The target is a UPF0175 family protein from Euryarchaeota.

Target sequence: MDMVKAEVKLPESFLTTLKVRKEELDLFIRRSLAVELYRDGQLSLGKAAELAGLDRWEMLQLLNEKEVPLHYTASDAEKDLKTLKEVPNL

Starting binder: SKLYNRILAKSIKMIIVFVFDIIEELKDKMTKDEVRKELRGSFDEYIRKLRVQLLSKLTPEEIDKLVETLEKVFPIVAEELIKLGMPNQ

Predicted structure:
């Protein structure tokens, strides 16, 4: 994957407000951006995970923790759960 | 326990979502058999990480039973979602 480097200036008070150490800022920014771009529909789950430095499972956990709606409808979930309900002895 | 059932339901939901997502990515690039292999690999890694995550929440016996159930659920979810996403292969 080709990488682009960008520098961002933030008020020093942001570290205190966000309770984030300076050395953790890169990861915090990438994960925050991944979540918001996924929420906005600009990144797939796989691409958001890649940006966040996570696998899909970890990205799903992050999205759930942040209460981000998945691009997966309740109708789709109900359909898939009906399929599971037909499985004996679960 | 109510915690166990809540974790199980959430885990099943996560499997359905991530299998769907993987199939959508790969369906135009791979055969059904290649997709099955990719799904199995991804599921095995998910289970490994889930076991570690649950060490603080469930007993070892509960974790084993949960994983056993998810092992039964996974192939059913995988085949149903492959059927829906790759109907003409």

Every structure and change in binding described here is computed rather than measured.

Round 1 makes the edit E25D, which is predicted to leave the binder holding the target about as tightly as before. The edit shortens an acidic side chain in helix 1. Neither version can be placed reliably on the target, and the starting design remains the baseline, the best design so far.

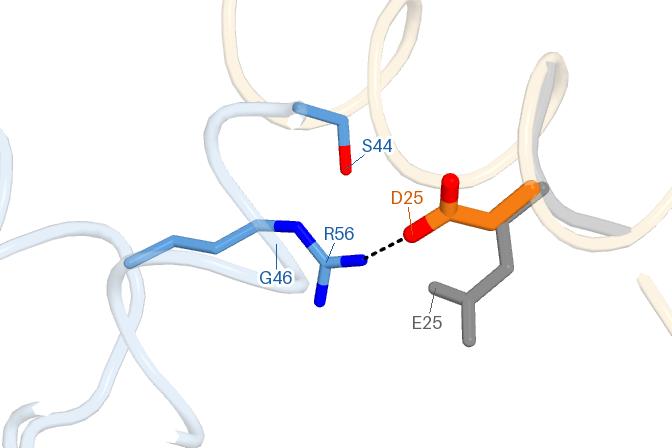
E25D is shown near target S44, G46 and R56, with the old side chain gray, the new one orange and target residues blue. The close-ups each come from a single predicted structure, whose polar contacts are dashed; the text counts only contacts that most of the models share.

In round 2, V17L+D21F leaves predicted binding essentially unchanged. Both helix 1 positions gain hydrophobic bulk, but the binder still has no settled position, and the pair is dropped.

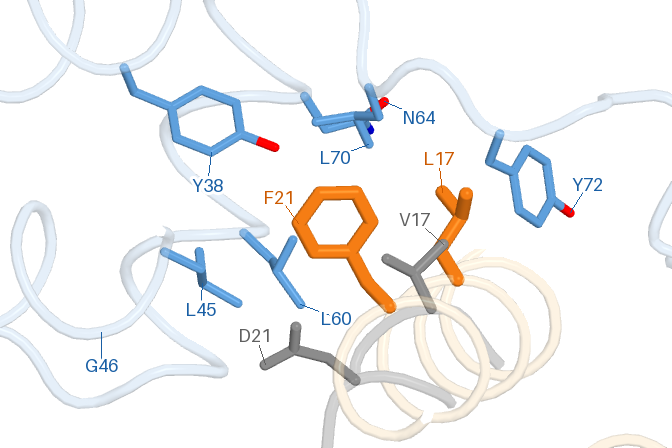
V17L+D21F is shown with target residues including L45, L60, L70 and Y72.

Round 3 alters the binder by F20M+K49Y, and its modelled grip loosens. Helix 1 loses an aromatic ring and helix 2 a positive charge. With no dependable contacts to compare, the loss cannot be traced to either edit.

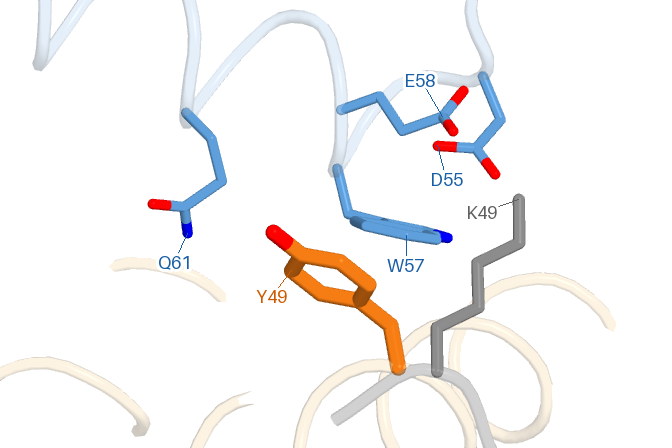
K49Y is shown with target D55, W57, E58 and Q61.

Round 4 tries E68K, and the binder is expected to bind about as tightly as the baseline. The charge reverses in helix 3, but the lysine forms no consistent contact with the target and is not kept.

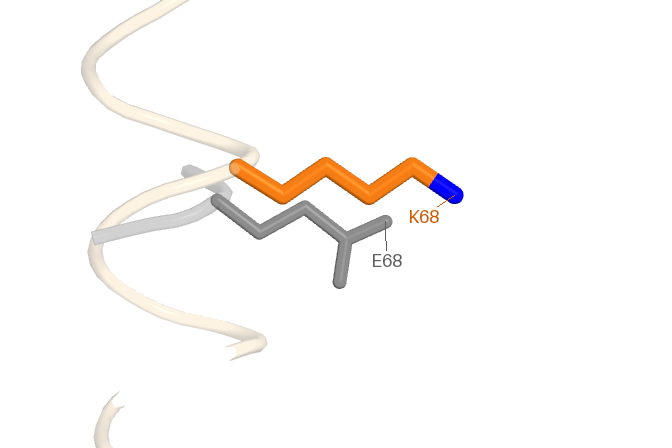
E68K is shown with no target residue close enough to draw.

In round 5, D21V greatly strengthens predicted binding. The binder now takes a well-defined position, with V21 of helix 1 against target L60. Burying an aspartate's charge beside a leucine is costly, so a compact hydrophobic side chain plausibly suits this spot. The phenylalanine of round 2 may have been too large, though it came with another edit. D21V joins the baseline.

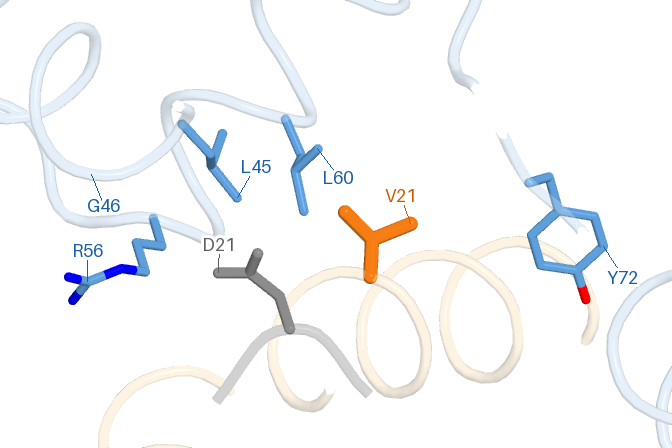
D21V is shown with target L45, G46, R56, L60 and Y72.

Round 6 introduces V21N+T69K, and the computed grip slackens. N21 still lies against target L60, but offers it a polar amide. In helix 3, T69 grazes target V87 and L90, whereas K69 grazes only L90. Binder I12 and V73 lose target V87 and L84 respectively, while binder I16 gains target L84. Polarity at position 21 is a likely cause, although the edits are not tested separately.

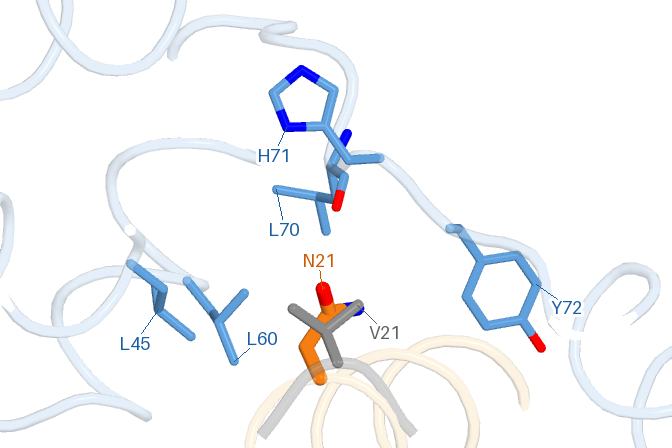
V21N is shown with target L45, L60, L70, H71 and Y72.

Round 7 tries F18R, which is predicted to leave the binder attached far less tightly. F18, in helix 1, rests against target W57, L60 and Q61, while the arginine variant has no reliable placement. A long, charged side chain probably fits this largely hydrophobic patch poorly.

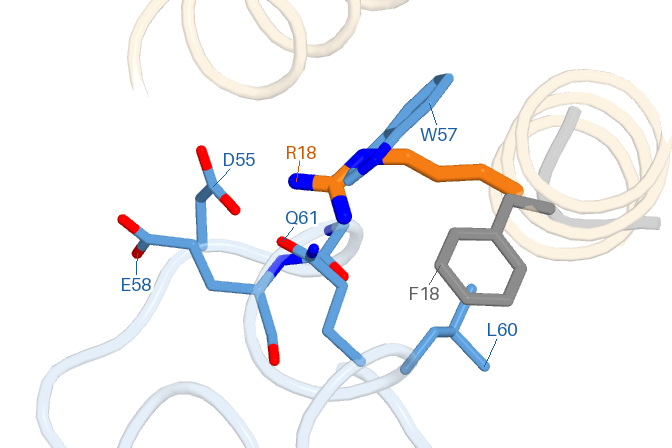
F18R, laid onto the baseline's pose, is shown with target residues including W57, L60 and Q61.

In round 8, I16F leaves modelled binding about the same. I16, in helix 1, touches target D80 and L81, and the larger ring also reaches target Y72 and L84. Binder K72 settles against target L90, but binder I12, K13 and I15 lose their packing against target V87, D80 and W57 respectively. Gains and losses may cancel, and the baseline keeps I16.

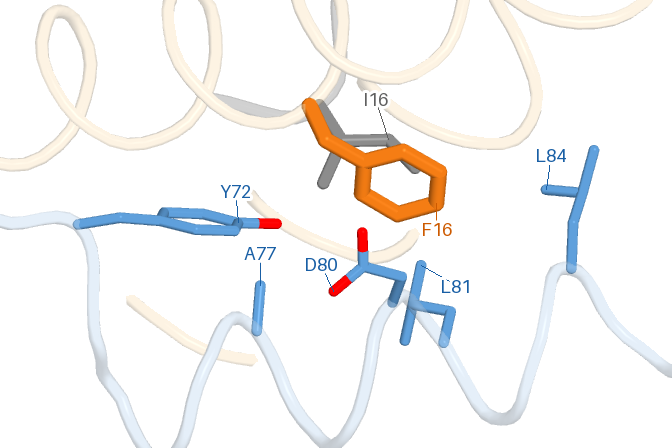
I16F is shown with target Y72, A77, D80, L81 and L84.

Round 9 changes the binder by K72W, loosening its predicted hold. The helix 3 lysine only brushes target L90, and the tryptophan only brushes target P88. Meanwhile binder V73 and I76 lose target L90, and binder I12 loses target V87. The bulky ring seems to disturb nearby packing while adding little of its own.

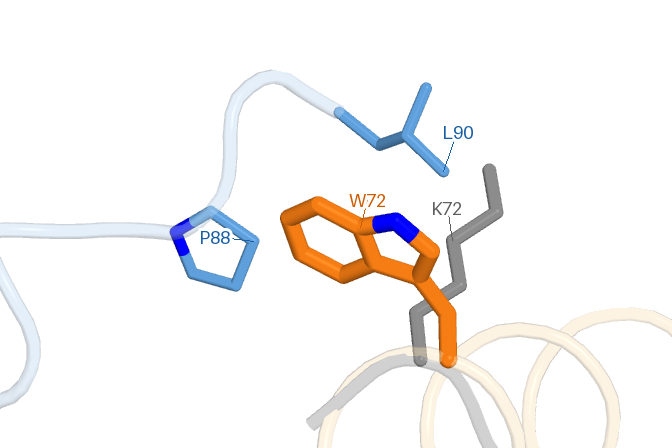
K72W is shown with target P88 and L90.

Round 10 makes F20L+F43G, after which the binder is expected to bind much less tightly. In the baseline, F20 lies across target Y72, T73, A74 and A77, and F43 of helix 2 meets target W57. The variant cannot be positioned with confidence. Both rings are gone, and glycine may also destabilize the helix, but each edit's share is unknown.

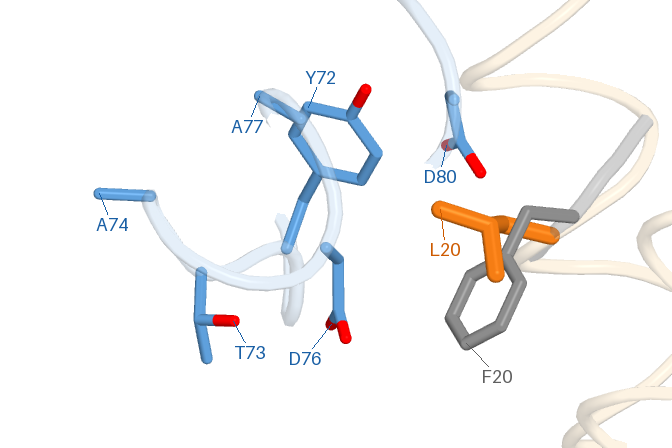
F20L is shown with target residues including Y72, T73, A74 and A77.

In round 11, E25R sharply weakens computed binding. Binder E25 hydrogen-bonds to the backbone of target G46 and lies against target R56; with arginine, no dependable arrangement remains. The edit probably forfeits that hydrogen bond and brings like charges together.

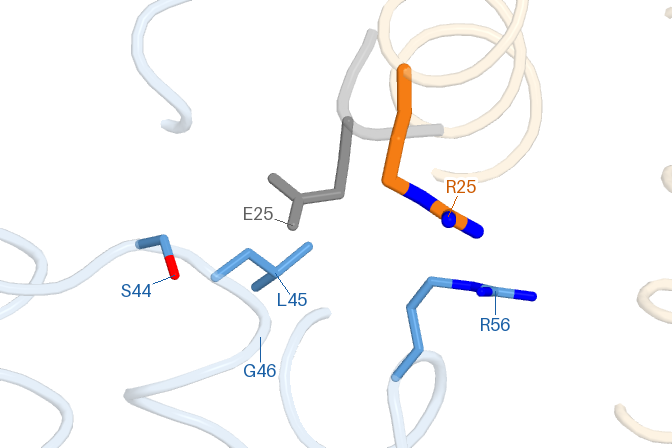
E25R is shown with target S44, L45, G46 and R56.

Round 12 alters the binder by F18L, and its modelled grip becomes far looser. Without the ring that meets target W57, L60 and Q61, the binder's placement turns uncertain. Leucine is nonpolar too, which suggests that hydrophobicity alone is not enough here and that shape matters.

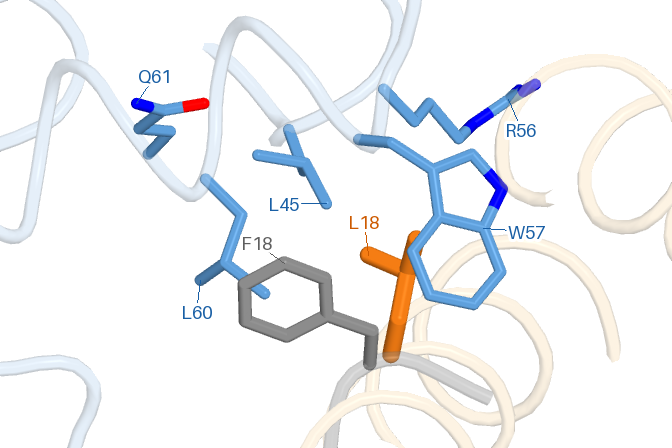
F18L is shown with target L45, R56, W57, L60 and Q61.

Round 13 tries I16H, which is predicted to leave binding roughly as tight as the baseline's. Histidine keeps the contacts with target D80 and L81, reaches target L84 and hydrogen-bonds to the D80 backbone. However, binder I15, F20 and I76 lose target W57, A77 and L90 respectively. These losses may offset the new bond, and the edit is set aside.

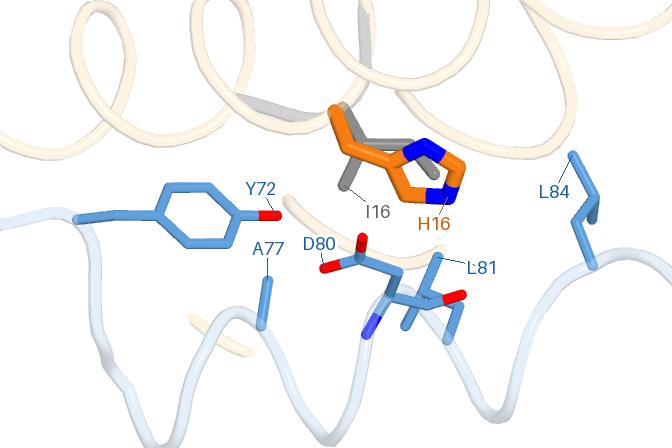
I16H is shown with target Y72, A77, D80, L81 and L84.

In round 14, F20A weakens predicted binding. Alanine still touches target Y72 but no longer reaches T73, A74 or A77. Binder I12, V73 and I76 also lose target V87, L84 and L90 respectively. The broad ring probably helps seat this extended target loop against the binder.

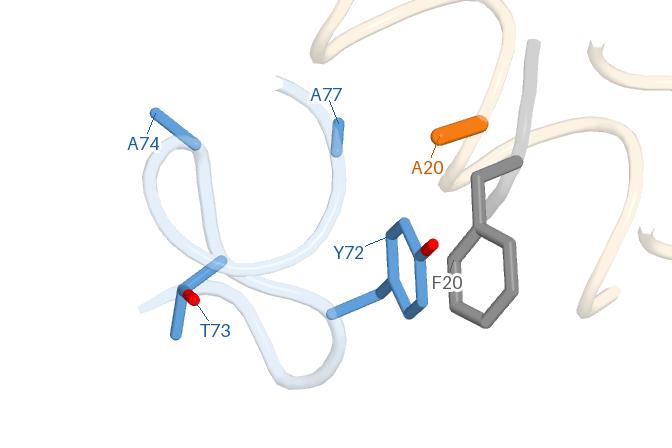
F20A is shown with target Y72, T73, A74 and A77.

Round 15 gives the binder E25Y+L84Y, and its computed hold loosens greatly. In the baseline, E25 engages target G46 and R56, and binder L84, in helix 3, touches target E78. The variant has no trustworthy placement. Losing the acid would fit round 11, but the added bulk at position 84 could also contribute.

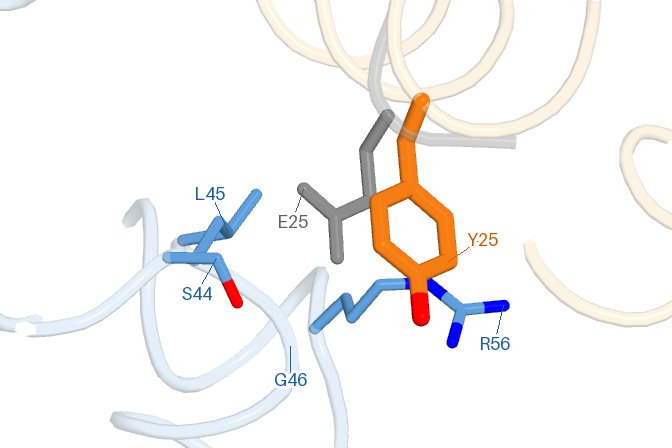
E25Y is shown with target S44, L45, G46 and R56.

Round 16 makes F18V+E45N, which is predicted to leave the binder holding the target far more tightly. Where F18 meets target W57, L60 and Q61, V18 meets R56 and W57. Helix 1 repacks around it: binder M14 and V17 gain target L60, V21 moves from target L60 to L45, and V19 and I22 give up target W57. In helix 2, E45 sits near the like charge of target E58, whereas neutral N45 just grazes target D55.

Compact, beta-branched valine may allow a fit that leucine and arginine do not, and asparagine probably relieves repulsion. Neither edit is tested alone, so the credit belongs to the pair, and both are kept.

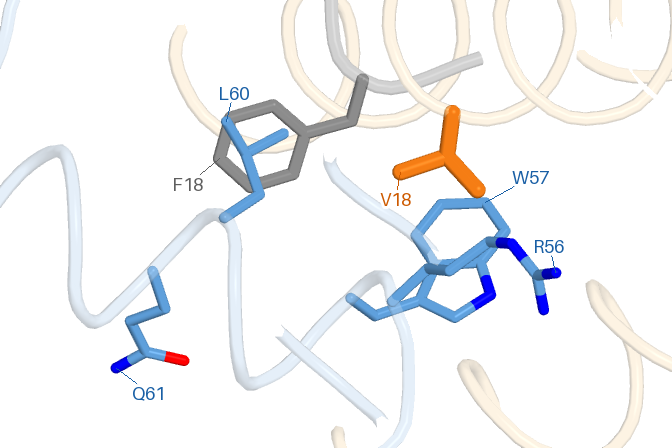
F18V is shown with target R56, W57, L60 and Q61.

The best design overall carries F18V+D21V+E45N. It is predicted to bind far better than the start, with a confidently modelled interface.

Final binder: SKLYNRILAKSIKMIIVVVFVIIEELKDKMTKDEVRKELRGSFDNYIRKLRVQLLSKLTPEEIDKLVETLEKVFPIVAEELIKLGMPNQ

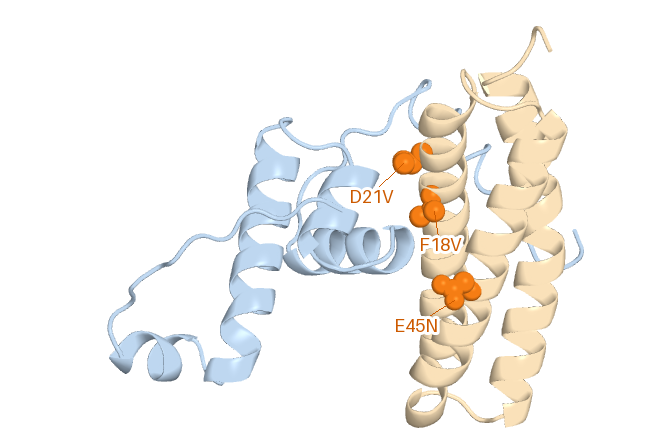
The final complex is shown with the target pale blue, the binder pale orange and the side chains changed by F18V+D21V+E45N as orange spheres.

Against this target, the predictions favor a binder whose helix 1 presents a closely fitted hydrophobic face. Binder M14, I15, V17 and V18 cover the region around target W57 and L60. Position 21 does best with a small nonpolar side chain, and position 20 with phenylalanine along the target loop from Y72 to A77. Position 18 is selective, accepting phenylalanine and faring best as valine paired with N45. Position 16 is more permissive, taking isoleucine, phenylalanine or histidine about equally.

Around that face, the models favor complementary charge: binder E25 forms a salt bridge with target R56, binder K49 pairs with target D55 and E58, and position 45 is neutral beside those acids. Helix 2 also holds target W57 through a hydrogen bond from S42 and packing from Y46. In helix 3, nonpolar V73, I76 and V77 support the target's L81, L84 and L90.

The predictions argue against aspartate, and probably asparagine, at binder position 21, arginine or leucine at 18, a smaller side chain at 20, a positive charge at 25 and tryptophan at 72. They also favor judging an edit across the whole interface, since a contact gained in one place can come with losses in another.